Interviewer: The target is a DUF4265 domain-containing protein from Niveispirillum sp. SYP-B3756.

Target sequence: MKLMIVELAEGAPQLGREGLWVRHLVDNVYVLDNIPFYAYGIACNDEVYAEPVGSDLVFKGIRGRKGHSVYRVAFDMENLDSPNDINEFLENIKNFGCSFEGCDGRLFAIDVPLGVDVHSLYKYFQNGEDKGLWEFEEGHYGTRS

Starting antibody Fv: VH: QVQLQESGPGLVAPSQSLSITCTVSGFSLSRKIINWVRQPPGKGLEWLGMIGPDGTPSYNSALKSRLSISKDNSKSQVFLKMNSLHTDDTARYYCARETFFIFNYWGQGTTVTVSS VL: DIVLTQSPASLSASVGETVTITCRASGNLGEILAWYQQKQGKSPQLLVYYAKYLRDGVPSRFSGSGSGTQYSLKINSLQPDDFGSYYCQHRSSDVTTFGGGTKLEIK

Here is the predicted structure of the unmutated complex.
Amino acid sequence: MKLMIVELAEGAPQLGREGLWVRHLVDNVYVLDNIPFYAYGIACNDEVYAEPVGSDLVFKGIRGRKGHSVYRVAFDMENLDSPNDINEFLENIKNFGCSFEGCDGRLFAIDVPLGVDVHSLYKYFQNGEDKGLWEFEEGHYGTRS
Amino acid sequence: QVQLQESGPGLVAPSQSLSITCTVSGFSLSRKIINWVRQPPGKGLEWLGMIGPDGTPSYNSALKSRLSISKDNSKSQVFLKMNSLHTDDTARYYCARETFFIFNYWGQGTTVTVSS
Amino acid sequence: DIVLTQSPASLSASVGETVTITCRASGNLGEILAWYQQKQGKSPQLLVYYAKYLRDGVPSRFSGSGSGTQYSLKINSLQPDDFGSYYCQHRSSDVTTFGGGTKLEIK
Repeated sequence: MKLMIVELAEGAPQLGREGLWVRHLVDNVYVLDNIPFYAYGIACNDEVYAEPVGSDLVFKGIRGRKGHSVYRVAFDMENLDSPNDINEFLENIKNFGCSFEGCDGRLFAIDVPLGVDVHSLYKYFQNGEDKGLWEFEEGHYGTRS
Repeated sequence: QVQLQESGPGLVAPSQSLSITCTVSGFSLSRKIINWVRQPPGKGLEWLGMIGPDGTPSYNSALKSRLSISKDNSKSQVFLKMNSLHTDDTARYYCARETFFIFNYWGQGTTVTVSS
Repeated sequence: DIVLTQSPASLSASVGETVTITCRASGNLGEILAWYQQKQGKSPQLLVYYAKYLRDGVPSRFSGSGSGTQYSLKINSLQPDDFGSYYCQHRSSDVTTFGGGTKLEIK
């Protein structure tokens, strides 16, 4: 497992860089092994090009896709009724067949594998946003066939 | 309550530039995709482009050389600029919020007439 | 780029009739297709997403169907409020395409 650096676009919510874990595959090709919180256009299990730049391994582009999507959910902590709201959310994410990673207790990155019922997932995310529980965003929309 | 509202010049001369502002409320502009769509009188919808959460735009390839989309998250505003106007650019211009490829919220649109 | 071809371009029908509008794609859409209704002087509004699911509040007399490169919107028992224009839409990567539209007019 190596840390790959992704340089973020100027208008990104976080300026600068994001470190993502990758596994070496062959030559300068790696496989993404965690869920991006800030980078756009890359998803879990993507095959990526990366090259050494100084002491860093730097992302250079997409080689291949595995159909995963990435979403992020940021809770509005002032609008939660109880700590159980987040636990219920995480259980629902697992039940959809997705995985997640958390940051600071309120920002979650969601991996959506190929084959997940995106209709039900969209309704779930939109309903929570309509109720003011969170905001959500698309990090990458994966190909469905 | 999600709202989008377009504001534009109304009348513009040919060869000049068009600038339209989309002001949004009820959501964080830094987290959503905003699309620009136009509709010439009596004609169909034409996608112009979009701007992603990170400020990266994408454009209709036929119009790309004349279009610029940008935004200011702190003002909750998205900007469309089109250069070298023709009378064929007369249309109603919309901004729309996209989630899961769905344009689920639209502005009311603003009419721009390109005429001498 | 994907091209969406709607047919018919215009259609006249009476209240109570059933109509079908089609959208043909130049490539497989994977059911990533939406339908919008636009009444005269109004903004477009979402009717159907993912080829077959109705937006909340849309009457059940609307239905979407299709797969691959062929999609349809069916309106049973037309009501006066249904007259207007209908558009299909697809997004491929970071590019969106609309069909040319279908104008549904009262006979």

Designer: Every structure and binding effect here comes from computation, not experiment.

Interviewer: Is the target predicted to be bound less tightly after H:Phe100Leu/L:Arg91Tyr? H: and L: mark heavy and light chains, each numbered sequentially; unprefixed residues are the target's. H:Phe100, in CDR-H3, packs against Tyr71, Tyr122, Phe125 and Phe136, while L:Arg91, in CDR-L3, forms a salt bridge with Glu138.

Designer: Yes, far less tightly, by prediction. No reliable pose emerges. Losing the ring from an aromatic pocket could be responsible, as could losing the charge pair.

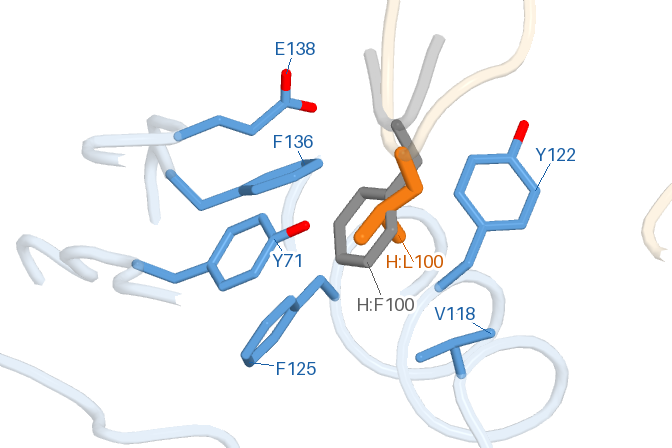
H:Phe100Leu, old side chain gray and new orange, with the target's Tyr71, Tyr122, Phe125 and Phe136 in blue. The close-ups each come from a single predicted structure, whose polar contacts are dashed; some don't hold up in repeat predictions, and the text doesn't count them.

Interviewer: Where does H:Lys32Gly/H:Phe100Ile stand relative to the parent, our best design so far? H:Lys32, in CDR-H1, pairs with Glu129 and hydrogen-bonds to the Phe136 backbone.

Designer: Far behind in predicted binding, with no trustworthy placement. Glycine removes the lysine's reach and isoleucine lacks a flat ring; their effects cannot be separated.

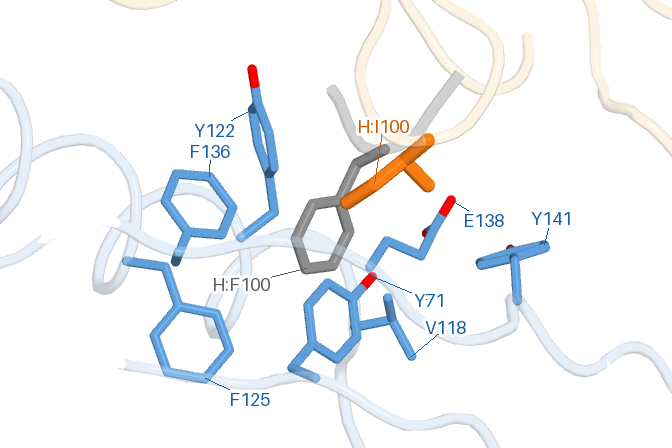
H:Phe100Ile with Tyr71, Tyr122, Phe125 and Phe136.

Interviewer: What is the expected effect of H:Lys32Ile/H:Ile102Tyr? Besides that lysine, it replaces a CDR-H3 residue resting against Tyr122.

Designer: It is expected to diminish binding greatly, and the pose is uncertain. Branched isoleucine may fit poorly at H:32, or tyrosine may crowd Tyr122.

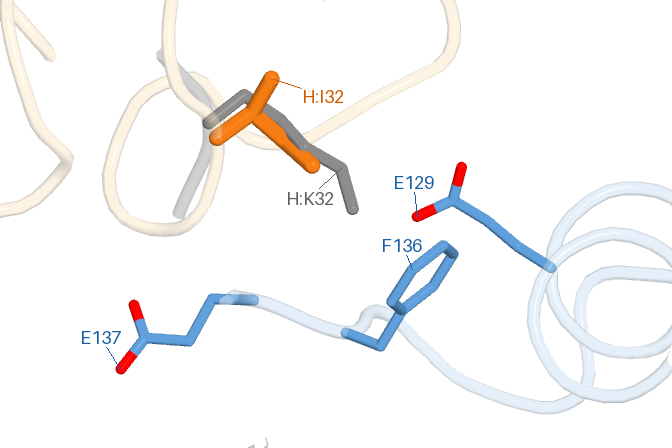
H:Lys32Ile with Glu129, Phe136 and Glu137.

Interviewer: Say what H:Thr99Phe does to the interaction. This CDR-H3 threonine touches Tyr122 and Phe136.

Designer: It loosens the modelled interaction. Phenylalanine keeps both partners, but neighboring H:Phe100 loses Phe136 and picks up Val118. The added bulk probably displaces that ring.

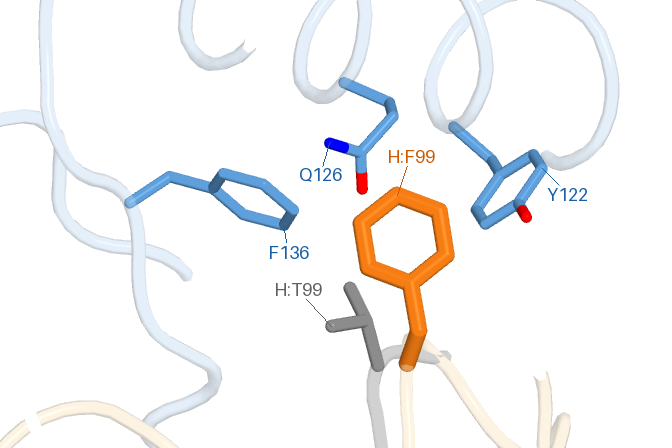
H:Thr99Phe with Tyr122, Gln126 and Phe136.

Interviewer: What happens with H:Lys32Met/H:Pro53Asn? The lysine holds Glu129 and Phe136; the CDR-H2 proline leans on Tyr40.

Designer: Predicted binding stays about level, so the parent stands. Methionine packs on Phe136 and asparagine keeps Tyr40, though H:Asp54 loses Ala12. The lysine's salt bridge seems dispensable here, perhaps because a long, flexible replacement compensates by packing.

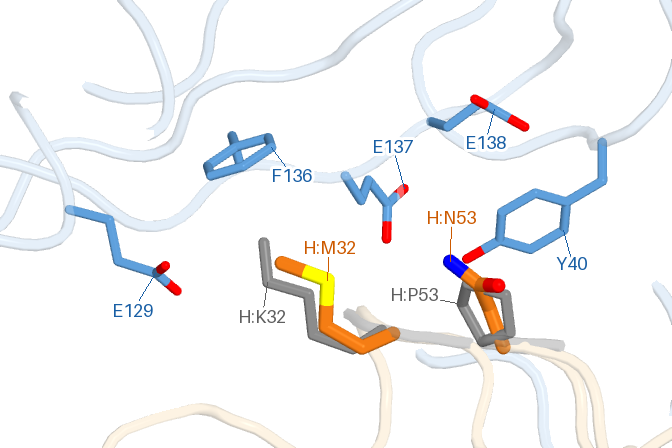
H:Lys32Met/H:Pro53Asn with Tyr40, Glu129 and Phe136.

Interviewer: Is the target expected to be bound less tightly after H:Phe100Asn, changing only the ring in the aromatic pocket?

Designer: Yes, far less tightly in the prediction, without a dependable pose. A small polar amide probably cannot fill that hydrophobic space.

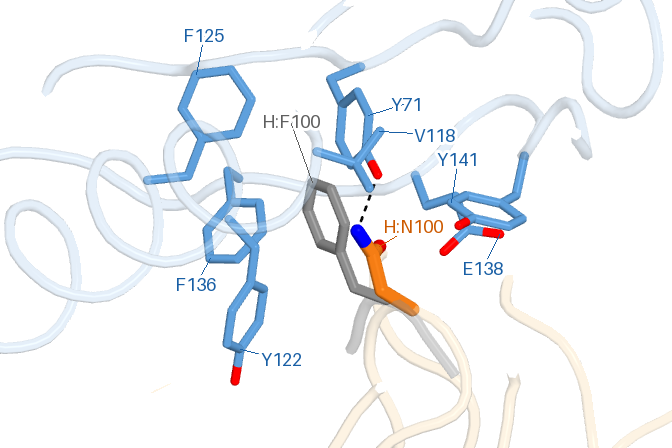
H:Phe100Asn with Tyr71, Tyr122, Phe125 and Phe136.

Interviewer: Where does H:Arg31Phe/H:Phe100His stand? Alongside the pocket residue, it changes a CDR-H1 arginine that lies against Glu135 and Glu137, forming a salt bridge with the former.

Designer: About level with the parent in predicted binding, and not adopted. H:Phe31 packs on Ala74 and Glu135 through Glu137. Histidine hydrogen-bonds to Tyr71 and Glu138 and touches Tyr122 and Tyr141. These contacts may offset the losses, which include the L:Arg91 salt bridge.

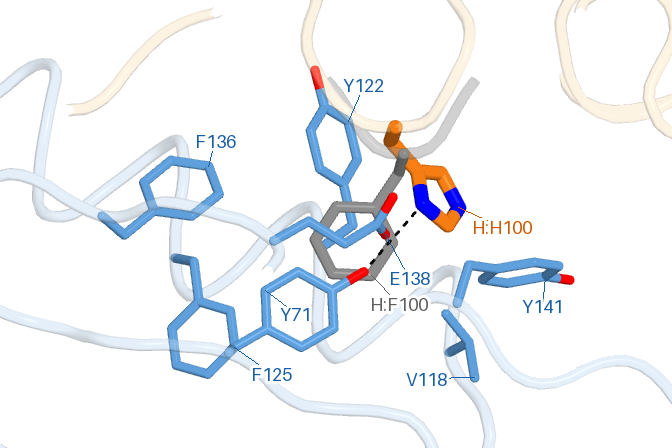
H:Phe100His with Tyr71, Tyr122, Glu138 and Tyr141.

Interviewer: What should we expect from H:Asn104Tyr/L:Tyr53Trp? The CDR-H3 asparagine hydrogen-bonds to Tyr122 and Gln126; the CDR-L2 tyrosine packs against His119.

Designer: Much weaker predicted binding, with no convincing pose. Both side chains grow against the target's helix, so either might crowd it.

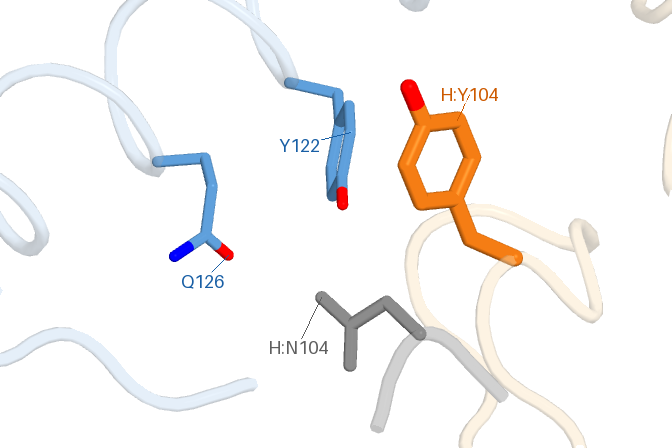
H:Asn104Tyr with Tyr122 and Gln126.

Interviewer: Say what L:Leu29Ile/L:Glu31Asp does. Neither CDR-L1 residue touches the target consistently.

Designer: It tightens the modelled interaction, and this candidate becomes the parent. Neither replacement makes steady contact either, so contacts don't explain the gain. A change in loop shape is one possibility.

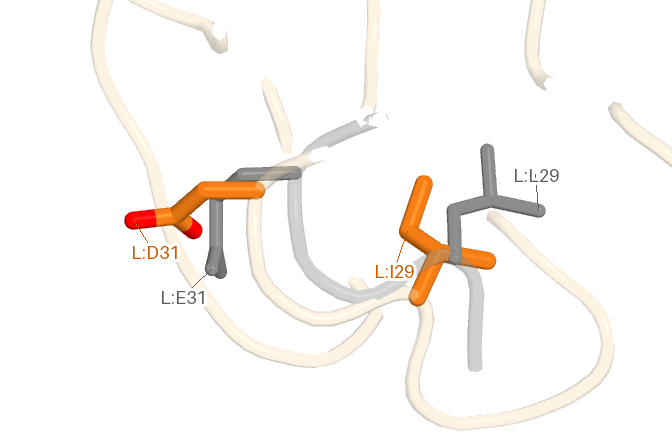
L:Leu29Ile/L:Glu31Asp, with no target residue near enough to draw.

Interviewer: What happens with H:Arg97Leu/L:Ile32Trp? The CDR-H3 arginine pairs with Glu129; the CDR-L1 isoleucine only grazes Tyr141.

Designer: Predicted binding deteriorates sharply. Tryptophan packs on Val118 and Tyr141, but leucine has no lasting contact. The lost salt bridge is a plausible cause, though tryptophan's bulk could contribute.

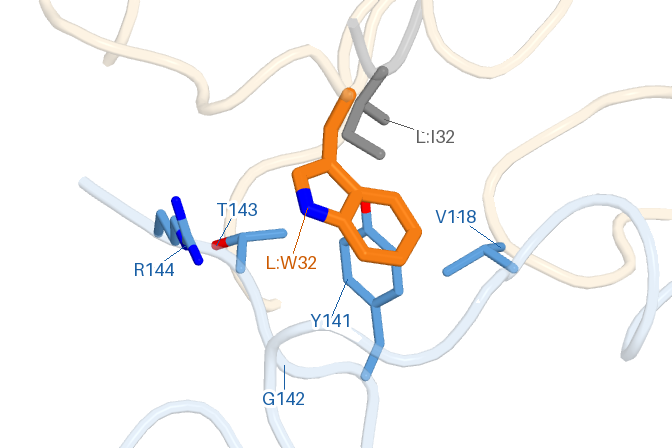
L:Ile32Trp with Val118, Tyr141 and Arg144.

Interviewer: Is this parent predicted to bind less tightly after H:Arg31Phe/H:Phe100His? Here the arginine bridges Glu135 and Glu137 but sits near the like-charged Arg106, and H:Phe100 also reaches Leu121.

Designer: Yes, less tightly, as modelled. H:Phe31 packs on Ala74 and both glutamates; histidine touches Tyr122 and Tyr141 and bonds to Glu138, but misses Tyr71. The L:Arg91 salt bridge and the H:Asn104 bond to Tyr122 disappear. This parent may simply have more to lose from the same pair.

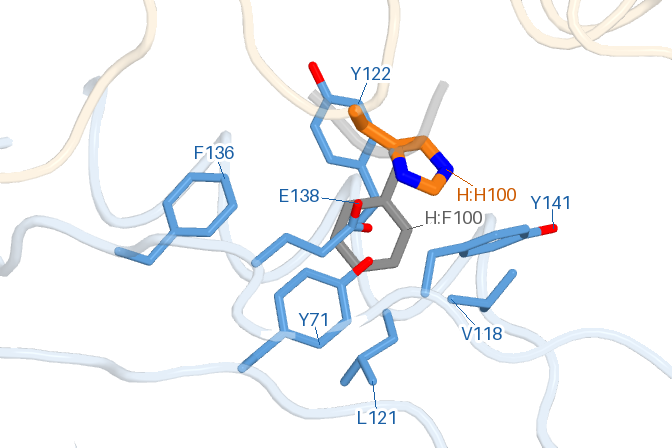
H:Phe100His with Tyr71, Leu121, Tyr122 and Glu138.

Interviewer: Where does L:Ile32Glu stand, replacing that glancing contact with Tyr141?

Designer: Ahead in predicted binding, so it becomes the parent. Glutamate packs against Tyr141 and Arg144, hydrogen-bonding to the tyrosine and the arginine's backbone. Elsewhere, H:Tyr105 gains a bond to Asp130, while H:Thr99 loses Tyr122. This polar target loop apparently suits a hydrogen-bond acceptor.

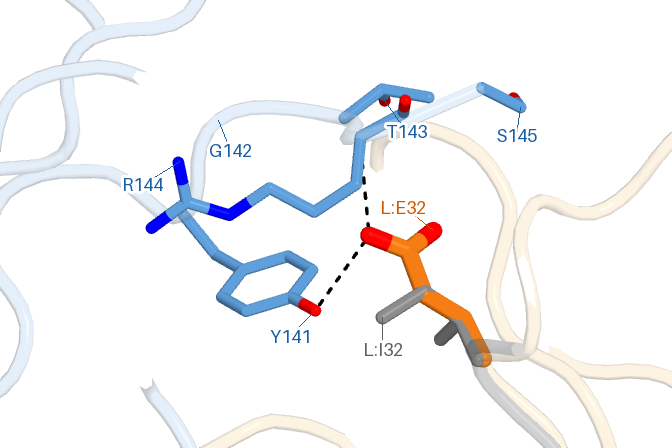
L:Ile32Glu with Tyr141, Thr143 and Arg144.

Interviewer: What is the expected effect of H:Phe100His/L:Arg91Glu? Both current residues engage Glu138, the phenylalanine through its backbone while its ring fills the pocket, the arginine through charge.

Designer: It is expected to diminish binding. Histidine bonds to Glu138 and touches Tyr122 and Tyr141, but leaves Tyr71, Leu121, Phe125 and Phe136. L:Glu91 finds no stable partner, and Glu138 may repel it.

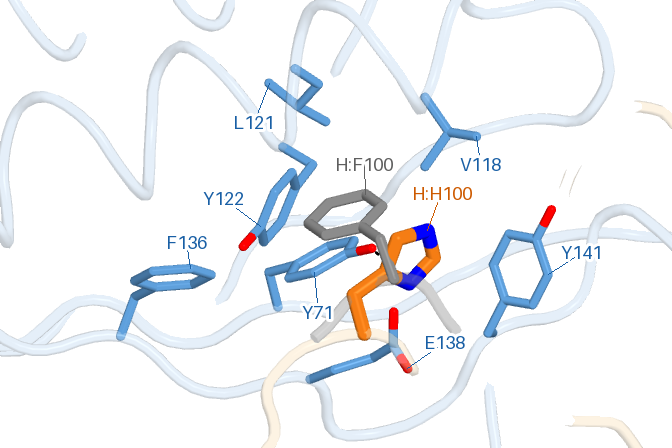
H:Phe100His with Tyr71, Tyr122, Phe136 and Glu138.

Interviewer: Say what H:Phe100His does alone, at that same pocket.

Designer: It loosens the predicted interaction. Histidine hydrogen-bonds to Tyr71, His119 and Glu138, yet loses Leu121, Phe125 and Phe136, and L:Tyr49 and L:Tyr50 give up packing contacts. Polar bonds apparently cannot repay the lost hydrophobic burial in this parent.

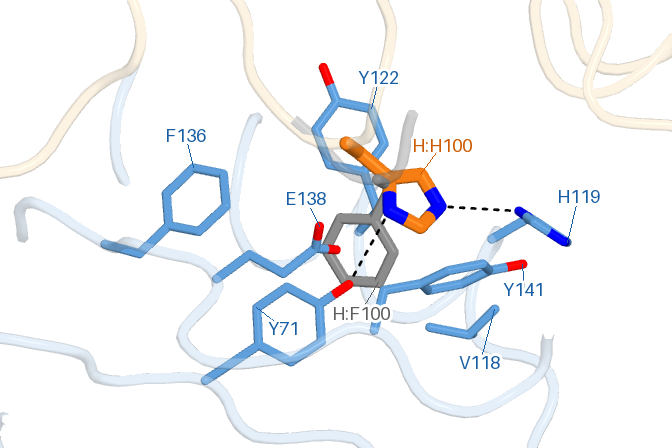
H:Phe100His with Tyr71, His119, Phe136 and Glu138.

Interviewer: What happens with H:Glu98Gly/L:Ser93Asp? The CDR-H3 glutamate has no steady contact, and the CDR-L3 serine just brushes Thr143.

Designer: Predicted binding improves, and both are kept. L:Asp93 makes a backbone hydrogen bond with Thr143, while glycine stays out of contact. H:Ile33 now meets Glu138, H:Thr99 regains Tyr122, and H:Phe100 trades Phe136 for Tyr141, though H:Tyr105 loses Asp130. Removing a negative charge facing an acidic target may help, but neither substitution can be credited alone.

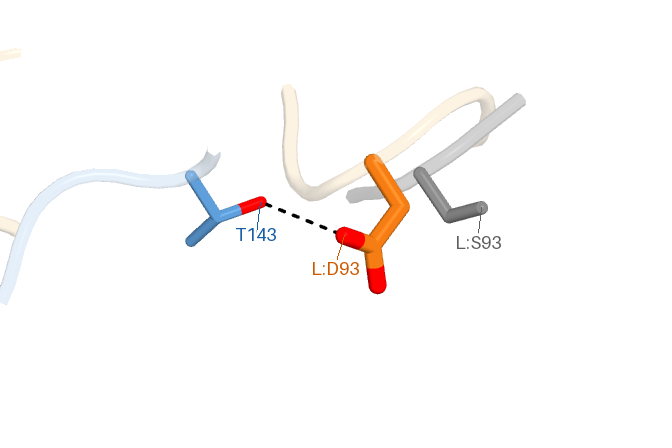
L:Ser93Asp with Thr143.

Interviewer: Which design is best overall?

Designer: The one carrying H:Glu98Gly/L:Leu29Ile/L:Glu31Asp/L:Ile32Glu/L:Ser93Asp, with a confidently modelled interface and predicted binding far better than the start.

Its sequence: VH: QVQLQESGPGLVAPSQSLSITCTVSGFSLSRKIINWVRQPPGKGLEWLGMIGPDGTPSYNSALKSRLSISKDNSKSQVFLKMNSLHTDDTARYYCARGTFFIFNYWGQGTTVTVSS VL: DIVLTQSPASLSASVGETVTITCRASGNIGDELAWYQQKQGKSPQLLVYYAKYLRDGVPSRFSGSGSGTQYSLKINSLQPDDFGSYYCQHRSDDVTTFGGGTKLEIK

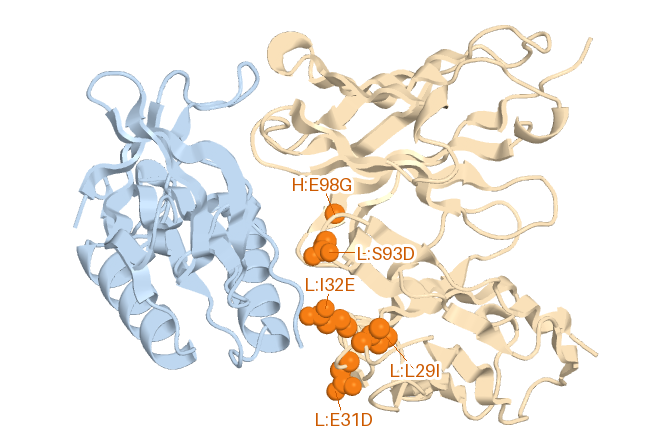
The final complex, target pale blue and binder pale orange, with changed side chains as orange spheres.

Interviewer: What does this target want from a binder?

Designer: The predictions favor phenylalanine at H:100, among Tyr71, Leu121, Tyr122 and Phe125, with compact H:Thr99 beside it. Around that core, they favor keeping positive charges facing glutamates: H:Arg31 at Glu135, H:Arg97 at Glu129 and L:Arg91 at Glu138, although none was changed alone. H:32 seems to accept lysine or methionine.

Along the helix, the best design retains H:Ile102 against Tyr122, H:Asn104 bonding to Tyr122 and Gln126, light-chain tyrosines around His119, and L:Asp56 opposite Lys123. The predicted gains come from the margins, most clearly glutamate at L:32 bonding to Tyr141, and possibly aspartate at L:93 and glycine at H:98.

The predictions argue against smaller or polar residues at H:100 and extra bulk at H:99 and, less certainly, against enlarging the residues facing the helix or placing an acid opposite Glu138.